The binder covered a surface of a flavodoxin-like protein from Nitrososphaera where loops and short helical stretches bring aromatic and aliphatic side chains together. Exposed backbone groups lay among them, with lysine at the rim. The binder was a helical miniprotein of 69 residues.

Target sequence: MKAIVLFDTLFGNTEKIAHSVTKGLQKAGVEAECVNIRAANVEKLHEYDLLALGAPTQYFTASKSMKDFLDRMVELDLKGRCSFAFDTKLDSFMAGSGAKFIEKRLRESGLDIIRKRGSALVIGQKQKEAKKDTLSNATGKVVLKEGMENQFEAIGEELGELLQTSKRKVVGV

Starting binder sequence: GLEDFTMEEIVEMGEEASEKGDEEKLKKLMLELAKRVSPSIYEVIKKYVKEQVSARDIYNALMDLIQNQ

Folding the sequences together gives this model.
């Protein structure tokens, strides 16, 4: 069983979550890789039984780079492979969800969503006084809330168990 | 009008509008979200919309204002 965890990242938070998912998959006995979409070989995605995709939530939705990557994936006919979507987002329901967009696109491309999408919560780093313009502050750095890496490692382990159990049931032996 | 939709529905409309690049719809949706959060946030967002601030910058400002409430 092989898995690839593909991520886009702005501040490194989504990368940390992608590594946590990868670690959880490996704990469940799945051969798993963690790859930035900018370095990914899209022509080799068919070699994996599970594709997990993650991006930061920006502007209600997934990052542009992840959207462009998903468009390229449509051309590869990955139908029936297992998949999972995740994002990093502010702890506000009003922020939207990039994972929701990713999950929708994976489903539309015929991939099997083996677990409901996940969101790792981020918080803004306060800037004391140098920027009083709200627009400048709003583009500042965000960091993961405590516990998100551990939570997504557990999700990765769950994904590995689901992947192995699903394949066993389909084979019937 | 937007007043007939839940906040969840408005956020979903925002996801769709962002997919389509519909900047004017995004500004309207964010103005409604701001209105439901507080009068002070509403006035800030209304000012940015009038000043032709980009929808992306308005989004970032709105999220920062909500987080700091």
């Amino acid at each position: 069983m092989k898995a690839i965890v593909l991520f886009d990242t702005l501040f490194g938070n989504t990368e940390k979550i992608a590594h946590s998912v990868t670690k959880g998959l490996q704990k469940a006995g799945v051969e798993a890789e963690c790859v930035n979409i900018r370095a990914a070989n899209v022509e080799k995605l068919h070699e994996y039984d599970l594709l997990a995709l993650g991006a930061p939530t920006q502007y209600f939705t997934a990052s542009k780079s992840m959207k462009d990557f998903l468009d390229r994936m449509v051309e590869l006919d990955l139908k029936g492979r297992c998949s999972f979507a995740f994002d990093t987002k502010l702890d506000s329901f009003m922020a939207g969800s990039g994972a929701k967009f990713i999950e929708k696109r994976l489903r539309e491309s015929g991939l099997d969503i083996i677990r409901k999408r996940g969101s790792a919560l981020v918080i803004g780093q306060k800037q004391k006084e140098a920027k009083k313009d709200t627009l400048s502050n709003a583009t500042g750095k965000v960091v993961l809330k405590e516990g998100m890496e551990n939570q997504f490692e557990a999700i990765g382990e769950e994904l590995g168990e689901l992947l192995q159990t699903s394949k066993r049931k389909v084979v019937g032996v | 009008g937007l007043e007939d939709f839940t906040m969840e529905e408005i956020v979903e409309m925002g996801e769709e509008a962002s997919e389509k690049g519909d900047e004017e719809k995004l500004k309207k949706l964010m103005l409604e979200l701001a209105k439901r959060v507080s009068p002070s946030i509403y006035e800030v967002i209304k000012k940015y919309v009038k000043e032709q601030v980009s929808a992306r910058d308005i989004y970032n400002a709105l999220m920062d204002l909500i987080q700091n409430q």

Every structure and effect described here came from computational prediction, and real binding may differ.

In the starting model, the binder's first, second and fourth helices gathered around the target's Y59, F60, F93 and M94, while the first also reached the target's K100. Both chains had a tyrosine at position 59. Each candidate was made by mutating the incumbent, the best design so far, and was judged against it. Mutations always refer to the binder.

Where L26Y was made, the binder's predicted affinity fell steeply. The leucine, in the second helix, had rested against the target's Y59 and F60. With tyrosine there, the model could not place the binder reliably. A long, rigid ring may have been too much to fit beside those aromatic side chains, though no dependable structure was available to show it.

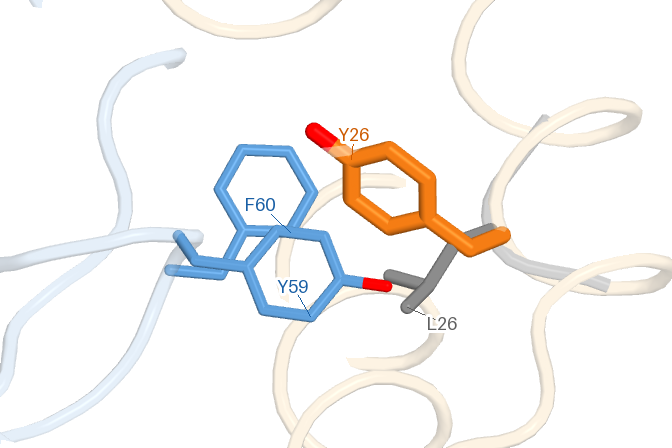
L26Y beside the target's Y59 and F60, with the old side chain in gray, the new one in orange and target residues in blue. The close-ups each come from a single predicted structure, whose polar contacts are dashed; only those that persist from model to model count as bonds in the text.

If E12K was introduced, binding to the target was expected to weaken. The glutamate, in the first helix, had formed a salt bridge with the target's K100, whereas lysine only grazed that residue. Replacing an attractive pair with like charges was the probable cost.

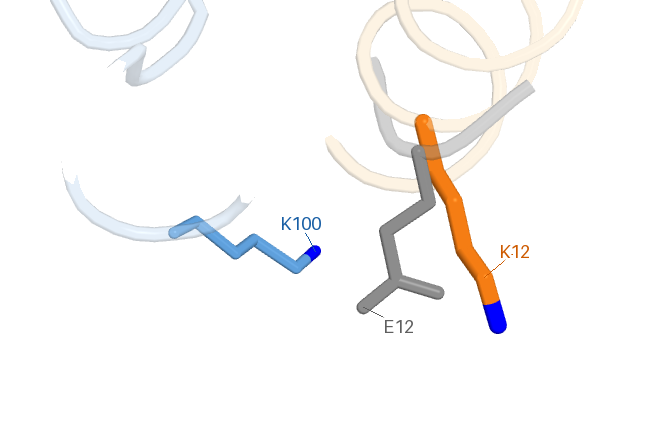
E12K with the target's K100.

When N60L was applied, the modelled interaction weakened. This fourth-helix asparagine had brushed the target's A138, and the leucine settled against T139 instead. The contacts did not explain the loss, a reminder that a new nonpolar contact need not be an improvement.

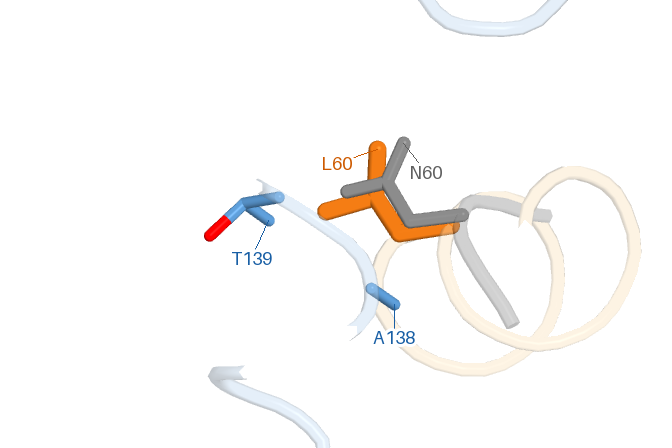
N60L with the target's A138 and T139.

The Y59W variant's predicted binding fell far short of the incumbent's. The binder's Y59, in the fourth helix, had lain against the target's Y59, F60 and A95 and made a hydrogen bond to the backbone of A95. Tryptophan left the binding geometry uncertain. It is bulkier and lacks tyrosine's hydroxyl, so it plausibly disturbed both the fit and the hydrogen bond.

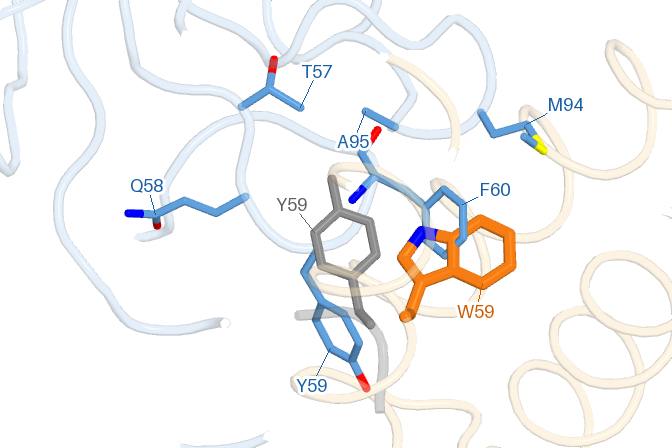
Y59W, laid onto the earlier design's pose, among the target's Y59, F60, M94 and A95.

E19W, when placed in the incumbent, shifted computed binding unfavorably. The first-helix glutamate had leaned on the target's F101, and tryptophan kept that contact while reaching K67 and R105 as well. The wider footprint did not account for the result. Perhaps an acidic side chain suited these basic surroundings better than a large ring.

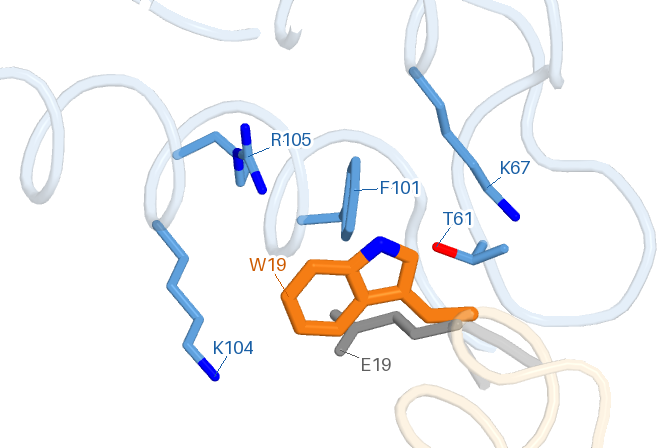
E19W near the target's K67, F101 and R105.

In the presence of Y59F, M63L and D64V, predicted binding appeared greatly diminished. All three lay in the fourth helix, where the binder's Y59 had bonded to the target's A95 backbone, M63 had nestled against the target's L90, M94 and A95, and D64 had met its A138. No trustworthy complex emerged. Phenylalanine cannot make a side-chain hydrogen bond, which made it a suspect, but the individual effects could not be separated.

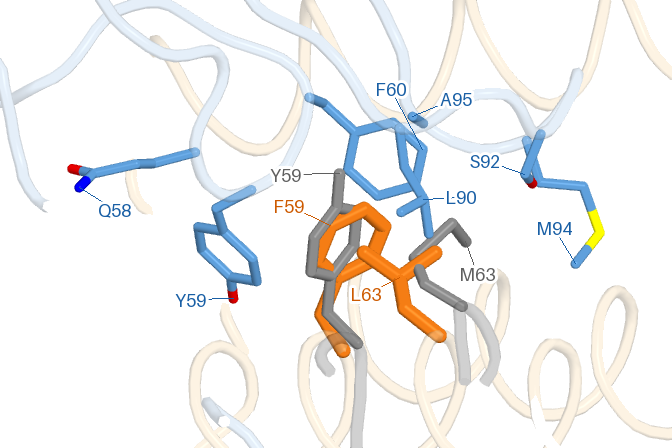
Y59F and M63L with the target's Y59, F60, L90, M94 and A95.

Where L26P, M30F and I66M were made together, predicted affinity slipped. In the second helix, proline gave up the leucine's contact with the target's F60 and only skimmed its Y59, while phenylalanine at 30 touched both rings where methionine had touched F60. In the fourth helix, methionine at 66 added the target's F93 to an existing contact with M94.

Elsewhere, the binder's V11 reached the target's F60, and the binder's Y59 gained contact with M94, including a hydrogen bond to its backbone. However, the binder's M7 left M94, E8 left F93, and E12 lost its salt bridge to K100. Proline tends to distort helices and may have contributed to this rearrangement, but no single mutation could be blamed.

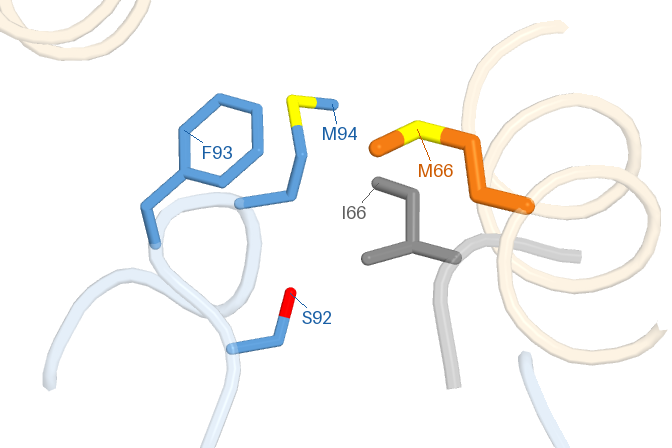
I66M with the target's F93 and M94.

If L26V was introduced, binding was predicted to improve. Valine lay against the target's Y59 and F60 just as leucine had, so the contacts alone gave no explanation. A shorter side chain may have let those rings sit more comfortably while still supporting both, which would agree with the poor showing of tyrosine here. This candidate became the incumbent.

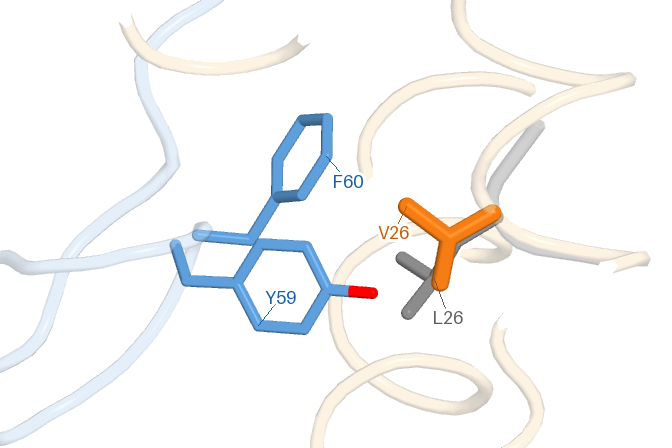
L26V against the target's Y59 and F60.

When V26I was applied to that design, the modelled interaction weakened sharply. Isoleucine retained contact with the target's Y59 but lost F60, and the binder's E15 lost its hydrogen bond to the backbone of the target's S97. Isoleucine is only one carbon larger than valine and the same size as the original leucine, so exact shape seemed to matter as well as volume.

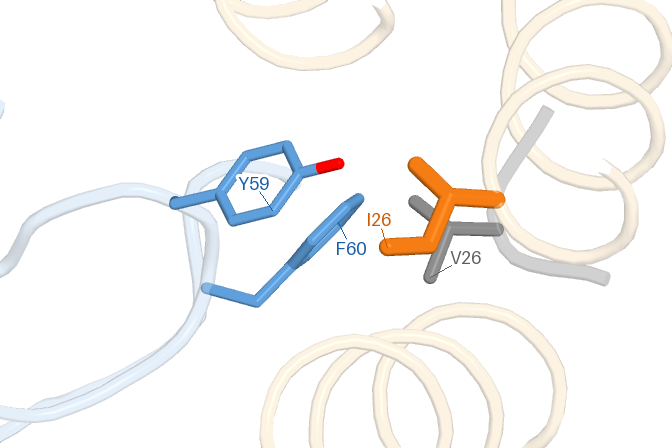
V26I beside the target's Y59 and F60.

The V11A variant was predicted to underperform the incumbent by a wide margin. Valine in the first helix had pressed against the target's F93 and M94, whereas alanine made only glancing contact with these and F60. The binder's V26 also parted from F60. Trimming the side chain probably left a gap in the hydrophobic interface that loosened nearby packing.

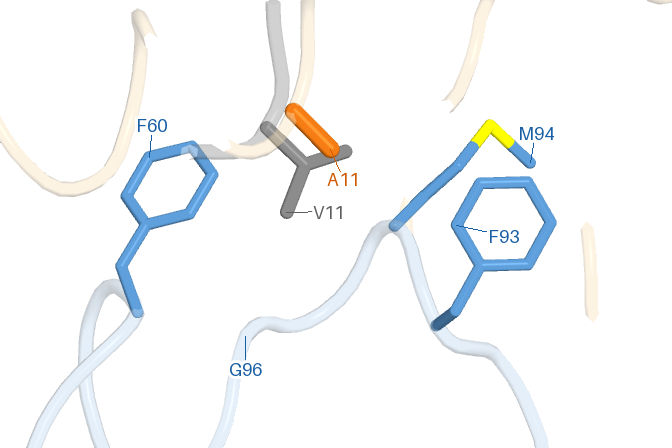
V11A with the target's F60, F93 and M94.

N60F, when placed in the incumbent, shifted predicted binding strongly for the worse. In this background the asparagine rested on the target's T139. Phenylalanine scarcely reached A138, and the binder's A55 lost contact with the target's Y59. Taken with N60L, this suggested that the position preferred its small polar residue to larger hydrophobic ones.

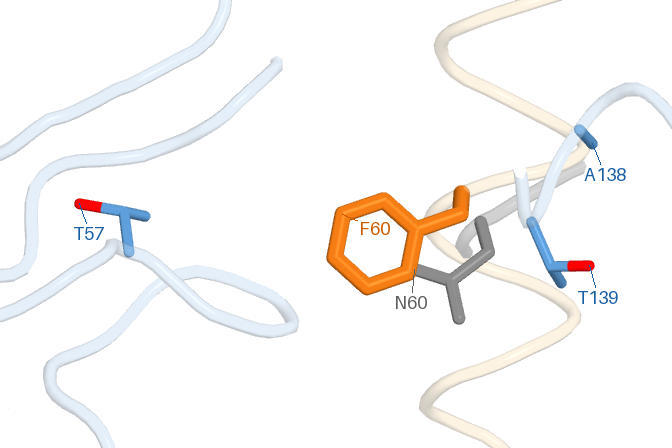
N60F near the target's A138 and T139.

In the presence of S18M, modelled binding appeared severely diminished. The first-helix serine had fitted against the target's Y59 and F60 and made a hydrogen bond to the backbone of Y59. With methionine, no convincing arrangement was found. Losing the hydroxyl while adding length at such a close approach was a likely cause.

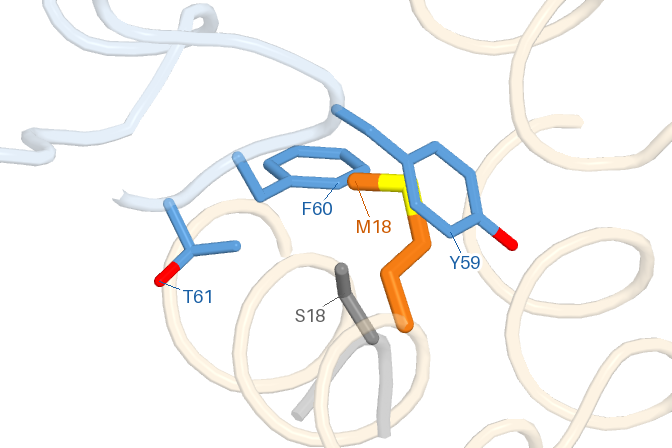
S18M, laid onto the earlier design's pose, with the target's Y59, F60 and T61.

Where A61I was made, predicted affinity climbed. The alanine, in the fourth helix, had hardly reached the target's L135. Isoleucine made firm contact with L135 and A138, and the binder's Y59 gained a contact with the target's Q58. The larger hydrophobic side chain appeared to fill spare room opposite a nonpolar patch. This design, carrying L26V and A61I, became the incumbent.

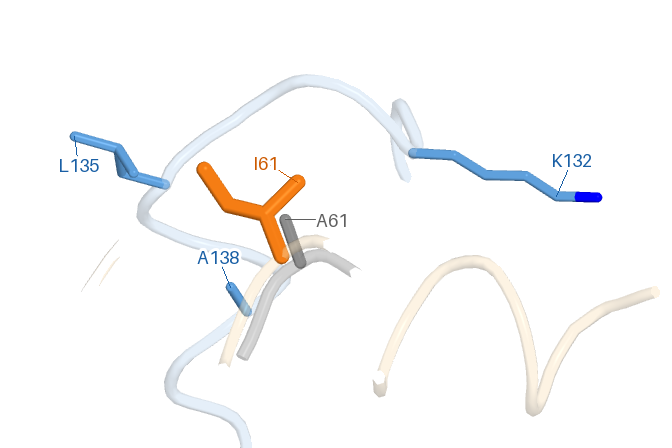
A61I with the target's L135 and A138.

If Y48F was introduced, binding was expected to stay about the same. By this stage the third-helix tyrosine only brushed the target's T134 and L135. Phenylalanine made no lasting contact, and the binder's I61 lost touch with the target's A138. The hydroxyl seemed to contribute little at this edge, and the incumbent was kept.

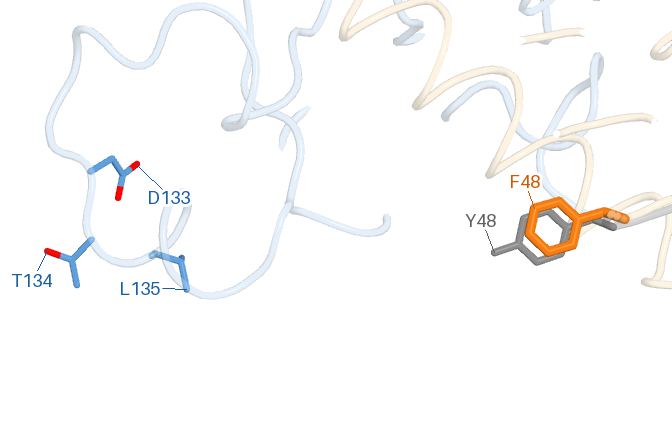
Y48F near the target's T134 and L135.

When G14L, R56K and M63R were applied, the predicted interaction weakened greatly. Leucine in the first helix made fuller contact with the target's F60 than glycine had, and lysine in the fourth kept arginine's contact with the target's Y59. Arginine at 63 retained the target's L90 and bonded to the backbone of A138, but abandoned M94 and A95.

The binder's Q67 gained contact with L90, while its M7 lost M94 and both E8 and V11 lost F93. Putting a charge in methionine's hydrophobic niche could have unseated this side of the interface, as could crowding at position 14. The candidate did not distinguish between them.

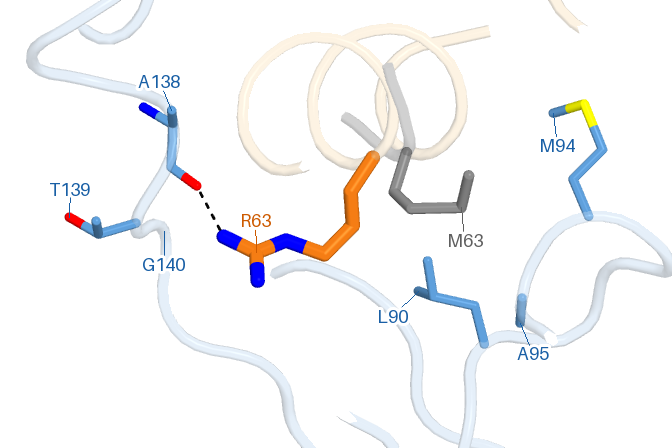
M63R with the target's L90, M94, A95 and A138.

The S18W variant's computed binding lagged far behind the incumbent's. As with methionine, the serine's hydrogen bond to the backbone of the target's Y59 gave way to a complex that could not be modelled with confidence. Both results pointed to a tight site suited to a small hydrogen-bonding side chain.

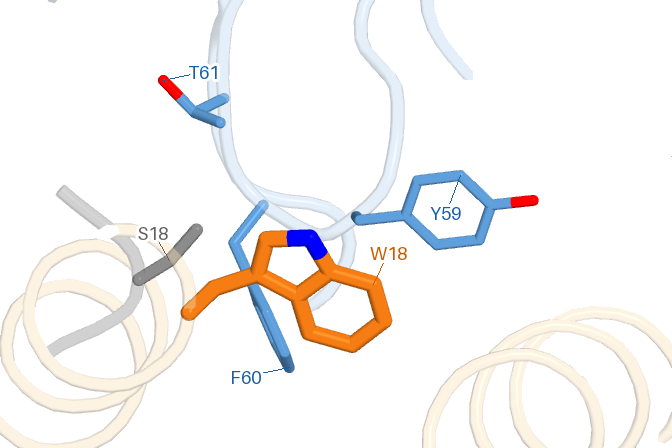
S18W with the target's Y59, F60 and T61.

E8K, Y48D and Q67M, when placed in the incumbent, shifted predicted binding steeply downward. Lysine in the first helix only grazed the target's F93, where glutamate had rested. Aspartate at 48 gave up tyrosine's faint contacts, while methionine in the fourth helix firmed up glutamine's light touch on the target's L90 and G124.

Meanwhile, the binder's I61 lost the target's L135 and A138, and its D64 lost A138. Since Y48F had been tolerated, the ring at 48 may have helped support that patch, although the combined mutations left this unproven.

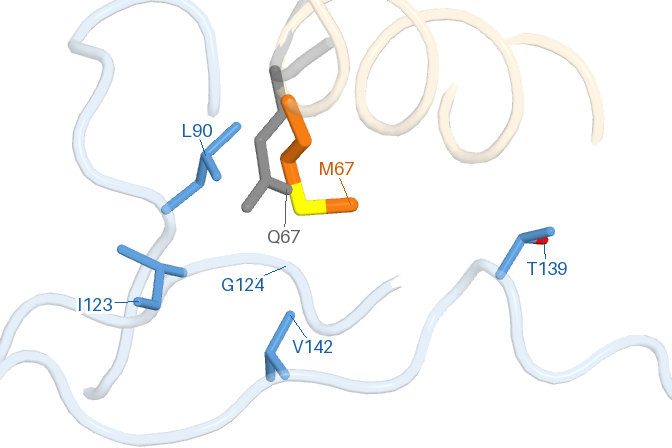
Q67M with the target's L90, I123 and G124.

In the presence of G14A, R56E and D64Y, predicted binding appeared enhanced. Alanine turned glycine's slight contact with the target's F60 into a closer fit, and glutamate at 56 kept the contact with the target's Y59 despite the reversed charge. Tyrosine at 64 spread across the target's N137 and A138, where aspartate had met only A138.

The binder's Y59 lost the target's Q58 and its I61 lost A138, yet the candidate became the incumbent. Alanine's preference for helices and tyrosine's broader surface were both plausible benefits, but neither was tested alone.

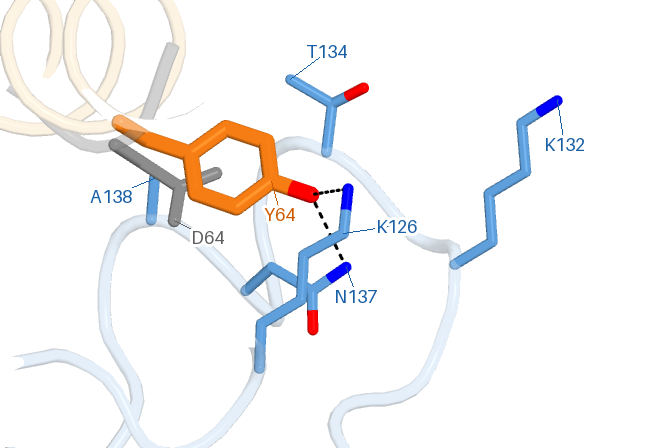
D64Y with the target's N137 and A138.

That design was the best overall. It carried G14A, L26V, R56E, A61I and D64Y, had a confidently modelled interface, and was predicted to bind far better than the starting binder.

Final binder sequence: GLEDFTMEEIVEMAEEASEKGDEEKVKKLMLELAKRVSPSIYEVIKKYVKEQVSAEDIYNILMYLIQNQ

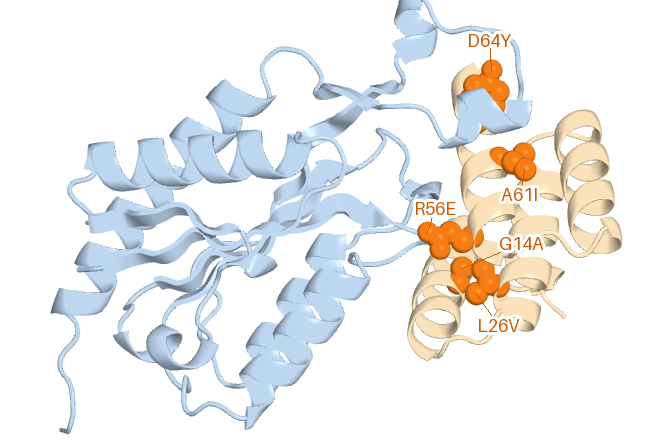
The whole final complex, with the target in pale blue, the binder in pale orange and side chains that differ from the start as orange spheres.

For this target, the predictions favored a closely fitted hydrophobic center. Around the target's Y59 and F60, that meant valine at binder position 26, supported by M30 and L33. Over the target's F93 and M94, it meant keeping the bulk of V11 alongside M7, with M63 covering the target's L90, M94 and A95. The favored polar anchors were a small serine at 18 and a tyrosine at 59, each bonded to target backbone, and glutamates at 12 and 15 facing the target's K100.

Added size was favored opposite the target's L135, where isoleucine at 61 helped. Alanine at 14, glutamate at 56 and tyrosine at 64 were supported only as a group. The predictions argued against bulky residues at 18, tyrosine or isoleucine at 26, tryptophan at 19 or 59, larger hydrophobic residues at 60, shrinking V11, and placing a positive charge opposite the target's K100.